Side-chain replacements in a nanobody designed against a Neisseriaceae plasmid stabilisation system protein

The starting design was a 115-residue nanobody (VHH) that lay against a mostly helical face of its target, a plasmid stabilisation system protein from Neisseriaceae, possibly represented here by just one domain. All structures and binding outcomes below were computed, not measured.

Target sequence: MNILWSNEAEEGLITILAHVADFAGVASAEKYLNEFERLIQLAAANPHMGKAGLIPNTRELFPIRGKYRIVYEIQDDVLWIVALKSTRQLHGE

Starting nanobody sequence: EVQLVESGGGLVQTGDSLRLSCAASGSIALILAMAWFRQAPGKQRELVARVFYSGNTNYADFAKVRFTISRDTAKQTVYLQMSSLRPEDTAVYYCAVRDVLGLYWGQGTQVTVSS

Backbone model:
């Protein structure tokens, strides 16, 4: 299944990885990128593995122990990455 | 430090093609995006095209049909193939690279399209 990224999702990735590199170093940013890619490839192979999203026709993945959220949808045999954002929690910070 | 070296600009006629190149060198961390911007006299700098780490591309509306961005990751080089050039494409074209540590700009290369 082909994987396409929205501009919003690409900007989200850049923002997240820049923040990780600043806080925990470039090697950590590379590890996070690898995990995001691994999970997205799994979703491309198993499109319904994600949790049903808040936005209709979307599904969500929660990499890095739920610290991030990948929002995707399936259209015409394409996995479309809609957003990639950090998860906000009032508790547990 | 990251250094960006642009090449391929020049004076051409309407309808011609040009290929711009930009090589990134120095202490480069994880590159997340490479892009071309342009700025005509008296106008704001504007995105022409961008290629992300994923290989996904993003084009301005004016560029979607006539321009193609590509990259060679082994050489850390981004290209802009410009076809069917028009006088309104006249501008300084800037290479930009975003890595995890910062955003870097080239000095720019002039493209002039005569009638």

Residues are numbered sequentially along each chain, without an antibody numbering scheme. The nanobody's CDR1 loop placed Ala29 against target Val26, Leu30 against Glu30 and Leu33, and Leu32 against Ile14 and Leu17. In CDR2, Arg50 formed a salt bridge with target Glu11, Phe52 rested on Glu10 and Ile14, and Tyr53 met Leu33 and Glu37. Binder Ser54, Asn56 and Asn58 lay along target Trp5, Asn7 and Glu10. In CDR3, Arg98 touched target Ile14, Val100 covered Leu17, Ala21 and Val26, and Leu101 also met Val26. Each trial replaced binder residues in the template, meaning the best design up to that point, and was compared with it.

Trial 1 tested Leu30Phe, and the predicted verdict was detrimental. In CDR1, leucine had contacted both Glu30 and Leu33 of the target, whereas phenylalanine retained only Leu33. The rigid ring may have fitted this helix surface less well than the branched aliphatic chain.

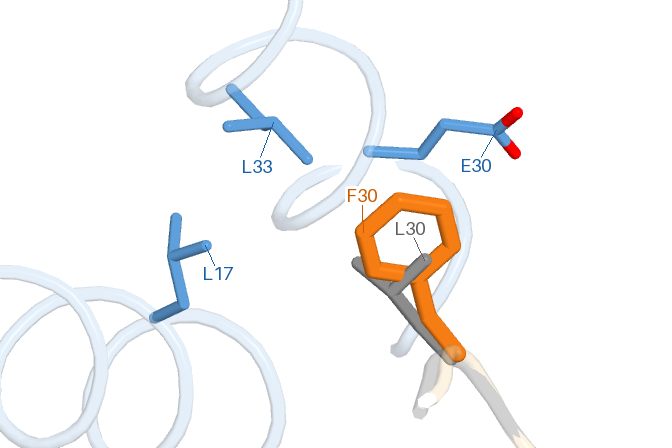
Leu30Phe near target Leu17, Glu30 and Leu33, with the old side chain in gray, the new one in orange and target residues in blue. These views use one predicted model apiece and draw its polar contacts as dashes; only those that persist from model to model count as bonds in the text.

In trial 2, Tyr53Ile/Ser54His appeared in the model to strongly favor complex formation. Ser54 had leaned on target Trp5 and hydrogen bonded to Glu10. His54 packed against both, bonded to Glu10 through side chain and backbone, and added a hydrogen bond to Glu37. Ile53 only grazed target Glu10, Leu13 and Leu33. Elsewhere, binder Phe52 gained contact with Glu11 and Asn58 loosened from Asn7. A polar ring spanning two carboxylates was a plausible source of the gain, although this trial did not separate the replacements. Both were carried forward.

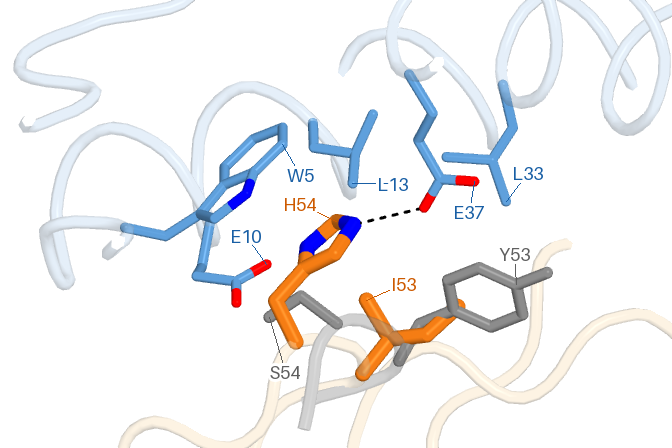
Tyr53Ile/Ser54His with target Trp5, Glu10, Leu13, Leu33 and Glu37.

For Asn58Thr in trial 3, predicted binding moved in neither direction. Both side chains merely brushed target Asn7, suggesting that this CDR2 position lay at the margin of the interface. The template was retained.

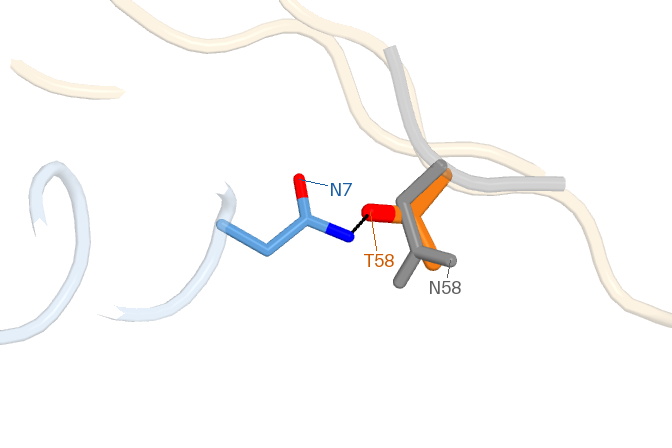
Asn58Thr beside target Asn7.

On the prediction for trial 4, Phe52Tyr/His54Ser would make binding weaker. Tyr52 kept the ring contacts with target Glu10 and Ile14 and hydrogen bonded to Glu11. Ser54 still touched Trp5 and bonded to Glu10, but lacked the histidine's backbone bond to Glu10 and its link to Glu37. Binder Asn56 also lost a hydrogen bond to Asn7. The thinner polar network may have accounted for the decline.

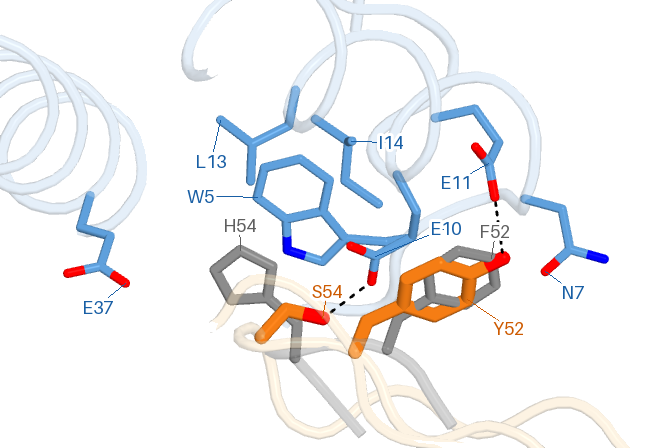
Phe52Tyr/His54Ser among target Trp5, Asn7, Glu10, Glu11, Leu13, Ile14 and Glu37.

The Leu32Tyr/Arg98Asp variant of trial 5 was predicted to be severely detrimental. The model could not place it reliably on the target, so its contacts could not be read. Both original residues had rested on target Ile14, and Leu32 also on Leu17. A bulkier ring or a carboxylate could each have been awkward beside this hydrophobic patch.

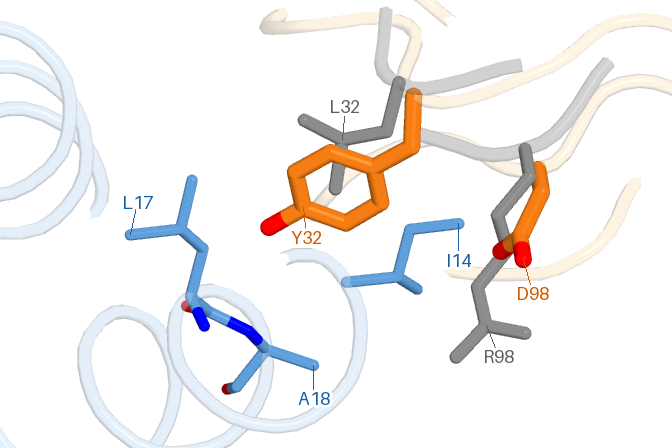
Leu32Tyr/Arg98Asp with target Ile14, Leu17 and Ala18.

Relative to the template, Leu30Tyr/Leu32Tyr in trial 6 was predicted to strongly disfavor complex formation. Tyr30 still met target Glu30 and Leu33, Tyr32 still met Ile14 and Leu17, and binder Arg98 gained a salt bridge with Glu11. The contacts therefore did not explain the result, though poor accommodation of larger rings in CDR1 would fit trials 1 and 5 as well.

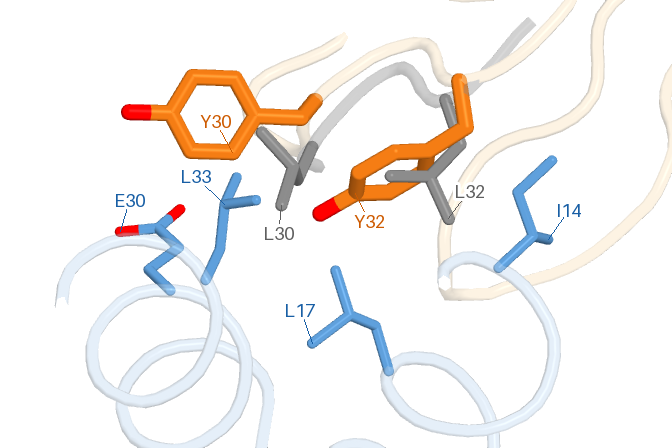
Leu30Tyr/Leu32Tyr against target Ile14, Leu17, Glu30 and Leu33.

With Leu32Gln/Leu101Ile in trial 7, the direction of predicted binding was downward. Gln32 kept target Ile14 but lost Leu17, and binder Arg98 came away from Ile14. In CDR3, Ile101 touched target Val26 as leucine had. The polar amide on a nonpolar surface was the likelier cause, but it was not tested alone.

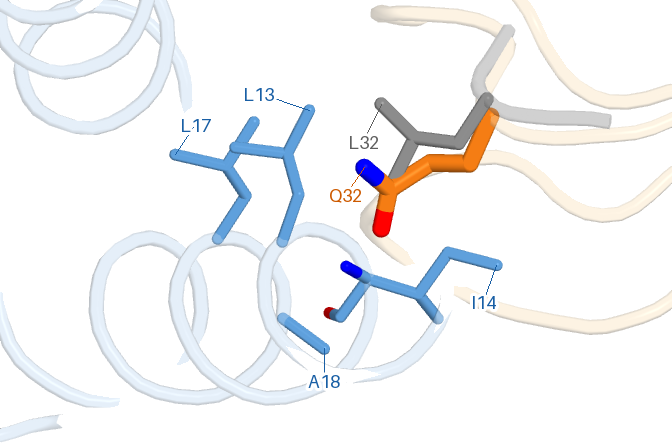
Leu32Gln near target Leu13, Ile14, Leu17 and Ala18.

According to the prediction for trial 8, Phe52Val/Leu101Tyr would make binding much weaker. The short valine retained target Glu10 but no longer reached Glu11 or Ile14. Binder His54 lost its hydrogen bonds to Glu10, and Asn56 exchanged its bond to Asn7 for one to Glu10. Tyr101 added target Ala21 to its Val26 contact, and Ile53 settled onto Leu33, without offsetting the losses. Removing the ring may have unsettled the surrounding CDR2 loop.

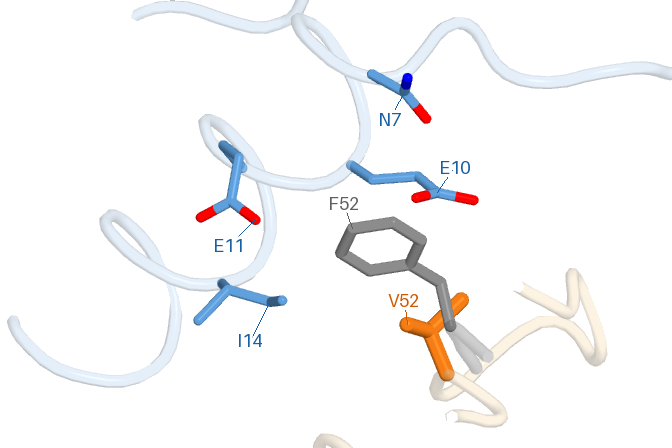
Phe52Val with target Asn7, Glu10, Glu11 and Ile14.

Trial 9 assessed Ala29Tyr/Phe52Lys, and the computed verdict was highly detrimental. Tyr29, like alanine, contacted only target Val26. Lys52 lay along Glu10 and Ile14, hydrogen bonded to Asn7 and formed a salt bridge with Glu11. However, binder Arg50 lost its own bridge to Glu11, and Asn56 shifted its hydrogen bonding from Asn7 toward Glu10. The lysine may simply have displaced an existing charge pair while giving up the ring, although crowding by Tyr29 could not be excluded.

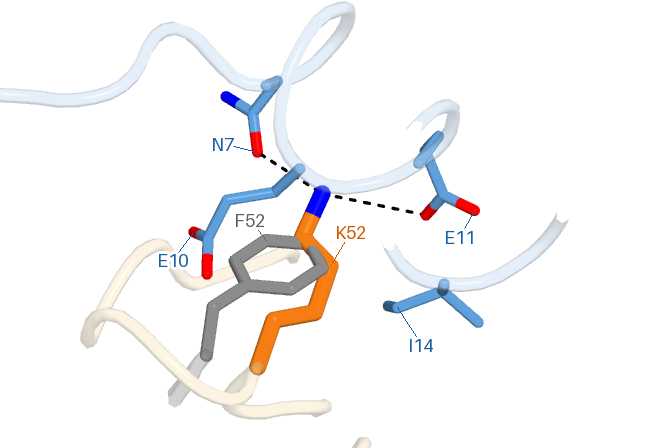
Phe52Lys with target Asn7, Glu10, Glu11 and Ile14.

In trial 10, Phe52Tyr seemed in the model to favor complex formation. Tyrosine preserved the packing on target Glu10, Glu11 and Ile14, extended it to Asn7, and hydrogen bonded to Glu11. Its hydroxyl evidently supplied a polar partner for the carboxylate without sacrificing the ring. This variant differed from that of trial 4 only in keeping His54, which implicated His54Ser in the earlier decline. It became the template.

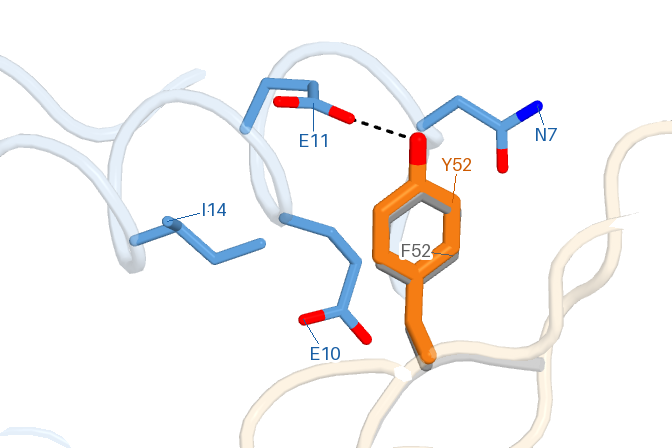
Phe52Tyr with target Asn7, Glu10, Glu11 and Ile14.

Asn58Tyr, in trial 11, sent predicted binding neither up nor down. Despite its size, tyrosine made only the same glancing contact with target Asn7, and it was not adopted.

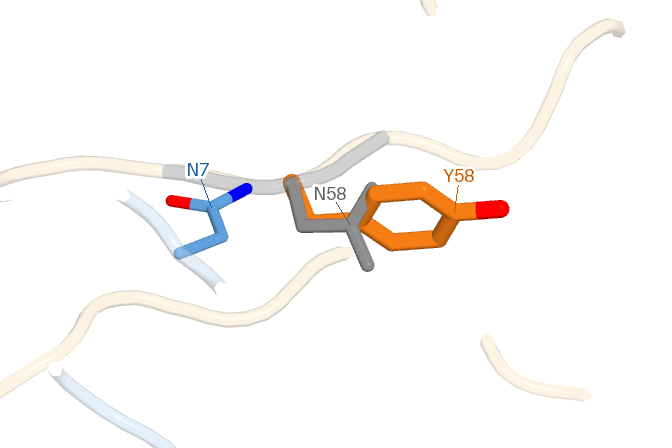
Asn58Tyr beside target Asn7.

As modelled in trial 12, Asn56Ile/Asn58Gly would weaken binding. In CDR2, Asn56 had hydrogen bonded to target Asn7 and the Trp5 backbone while resting against Glu10. Isoleucine, whose side chain cannot form such bonds, only packed on Trp5, and Gly58 made no persistent contact. The tolerance already seen at position 58 pointed toward the loss of the Asn56 amide, though glycine could also have loosened the loop.

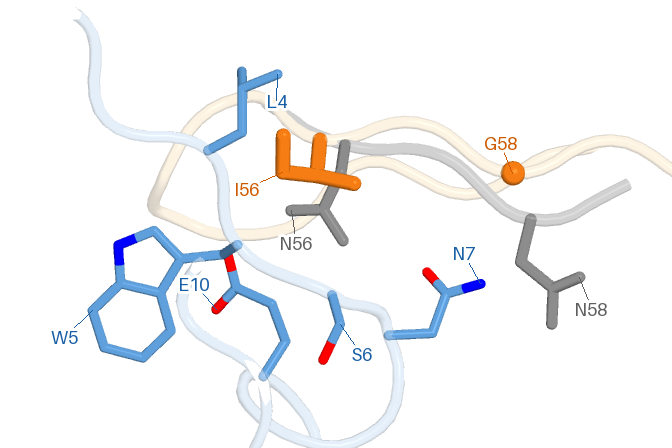
Asn56Ile/Asn58Gly along target Leu4, Trp5, Ser6, Asn7 and Glu10.

For Tyr52His/Val100Arg in trial 13, the predicted effect was severely detrimental, and no dependable bound arrangement emerged. The pair shortened the side chain that had spanned target Asn7 to Ile14, and put a long, charged one where valine had covered Leu17, Ala21 and Val26. Either change could have disrupted the complex.

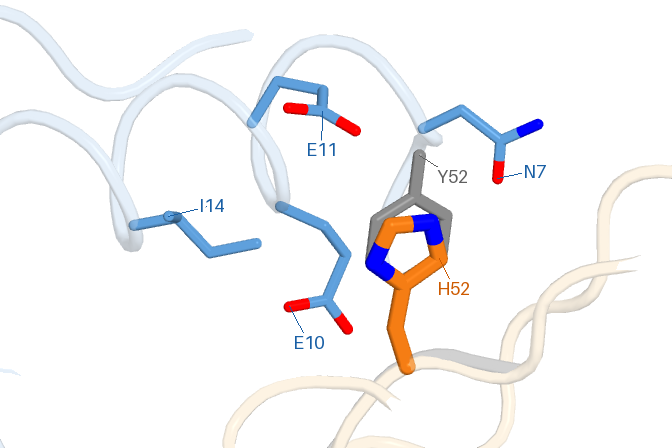
Tyr52His, with the variant laid onto the earlier design's pose, near target Asn7, Glu10, Glu11 and Ile14.

Compared with the template, Asn58Asp in trial 14 appeared to leave modelled complex formation unaffected. Aspartate, too, only skimmed target Asn7, so this peripheral position seemed to tolerate a negative charge as well as added bulk. Asn58 was kept.

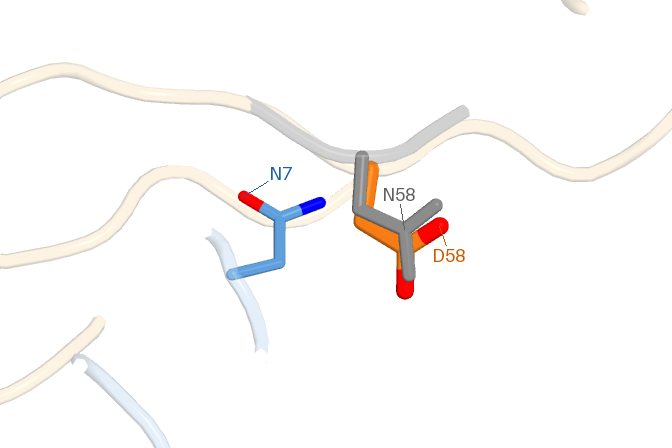
Asn58Asp beside target Asn7.

With Tyr52Ser/Leu101Glu in trial 15, predicted binding turned sharply downward. Ser52 touched and hydrogen bonded to target Glu10 but gave up Asn7, Glu11 and Ile14, and binder His54 lost its backbone bond to Glu10. Glu101 stayed on target Val26, placing a charge against a nonpolar side chain. The losses around position 52 resembled those seen with valine, although both replacements may have contributed.

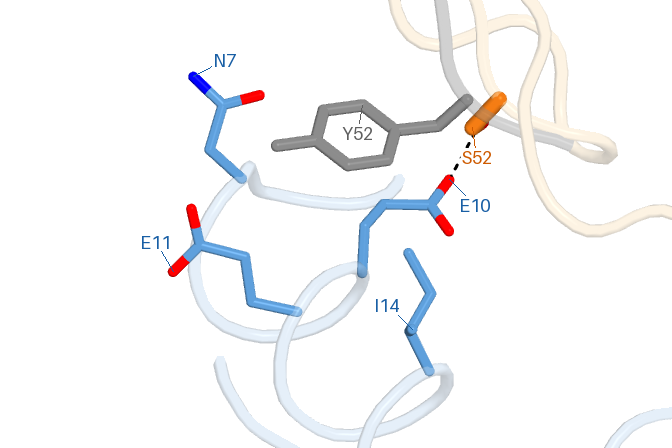
Tyr52Ser with target Asn7, Glu10, Glu11 and Ile14.

On the prediction for trial 16, His54Phe would make binding far weaker. Phenylalanine packed broadly against target Trp5, Glu10, Leu13, Leu33 and Glu37, but the hydrogen bonds to both glutamates disappeared, and binder Tyr52 lost contact with Asn7. Wider nonpolar contact apparently could not compensate for leaving those carboxylates without their partner. Together with the serine result, this suggested that the site needed both the reach and the polarity of histidine.

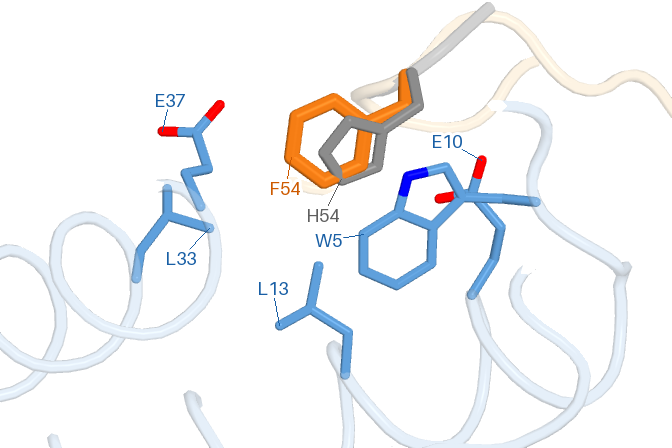
His54Phe among target Trp5, Glu10, Leu13, Leu33 and Glu37.

Trial 17 examined Ile53Tyr/Arg98Tyr, and the predicted verdict was beneficial. Restoring tyrosine at position 53 turned a marginal touch into packing against target Leu33, and binder His54 gained a hydrogen bond to Trp5. Tyr98 had no lasting target contact, whereas arginine had touched Ile14. The visible gains were thus in CDR2, but an indirect contribution from Tyr98 remained possible. Both replacements entered the template.

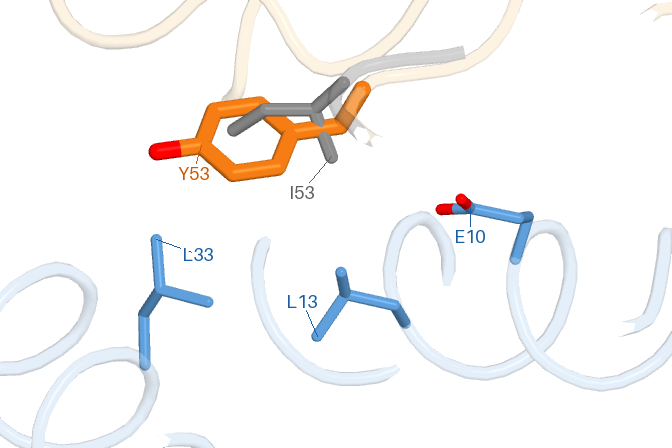
Ile53Tyr near target Glu10, Leu13 and Leu33.

Relative to that template, Val100Leu/Leu101Tyr in trial 18 was predicted to disfavor complex formation. Leu100 kept target Leu17 and Val26 but traded Ala21 for Ala29, while Tyr101 touched only Val26, as leucine had. The larger pair may have fitted this patch less snugly, though the contacts gave no clear explanation.

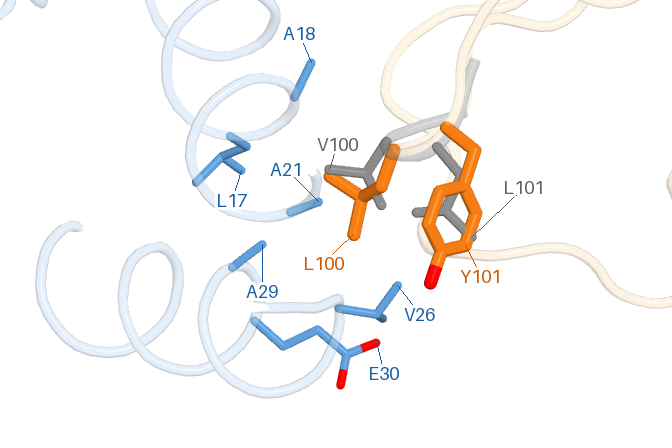
Val100Leu/Leu101Tyr with target Leu17, Ala18, Ala21, Val26, Ala29 and Glu30.

The best design overall was that of trial 17. It differed from the start by Phe52Tyr/Ser54His/Arg98Tyr, position 53 having returned to tyrosine. It was predicted to bind far better than the starting design, and its interface was modelled with confidence.

Final nanobody sequence: EVQLVESGGGLVQTGDSLRLSCAASGSIALILAMAWFRQAPGKQRELVARVYYHGNTNYADFAKVRFTISRDTAKQTVYLQMSSLRPEDTAVYYCAVYDVLGLYWGQGTQVTVSS

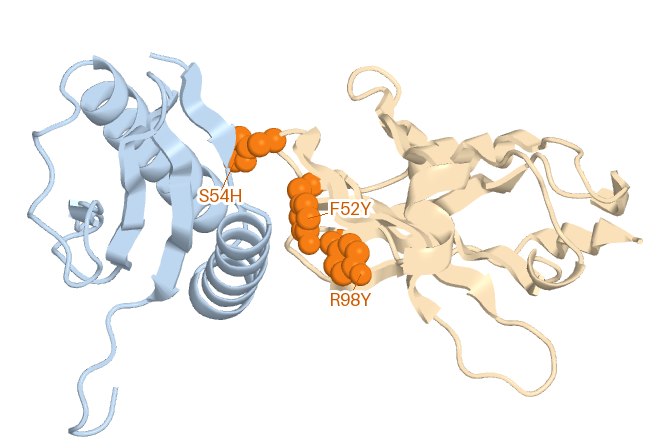
The whole final complex, with the target in pale blue, the binder in pale orange and the side chains that differ from the start as orange spheres.

Overall, the predictions favored a binder that met the target's polar patch with hydrogen-bonding side chains from CDR2. The clearest preferences were for Tyr52, whose ring covered target Ile14 while its hydroxyl reached Glu11, and His54, which linked target Trp5, Glu10 and Glu37. Around them, binder Arg50 paired with Glu11, Asn56 bonded to Asn7 and the Trp5 backbone, the Thr57 backbone bonded to Asn7, and Tyr53 rested on Leu33. On the target's hydrophobic surface of Ile14, Leu17, Ala21, Val26 and Leu33, the predictions favored keeping the binder's modest aliphatic residues: Ala29, Leu30, Leu32, Val100 and Leu101. Position 58 tolerated threonine, tyrosine and aspartate, and position 98 needed no direct contact in the final model.

The predictions argued against serine or phenylalanine at binder position 54 and phenylalanine at position 30. Less certainly, because these replacements were only tested in pairs, they argued against small or charged residues at position 52, a nonpolar residue at position 56, and bulky, polar or charged side chains where CDR1 and CDR3 met the hydrophobic surface.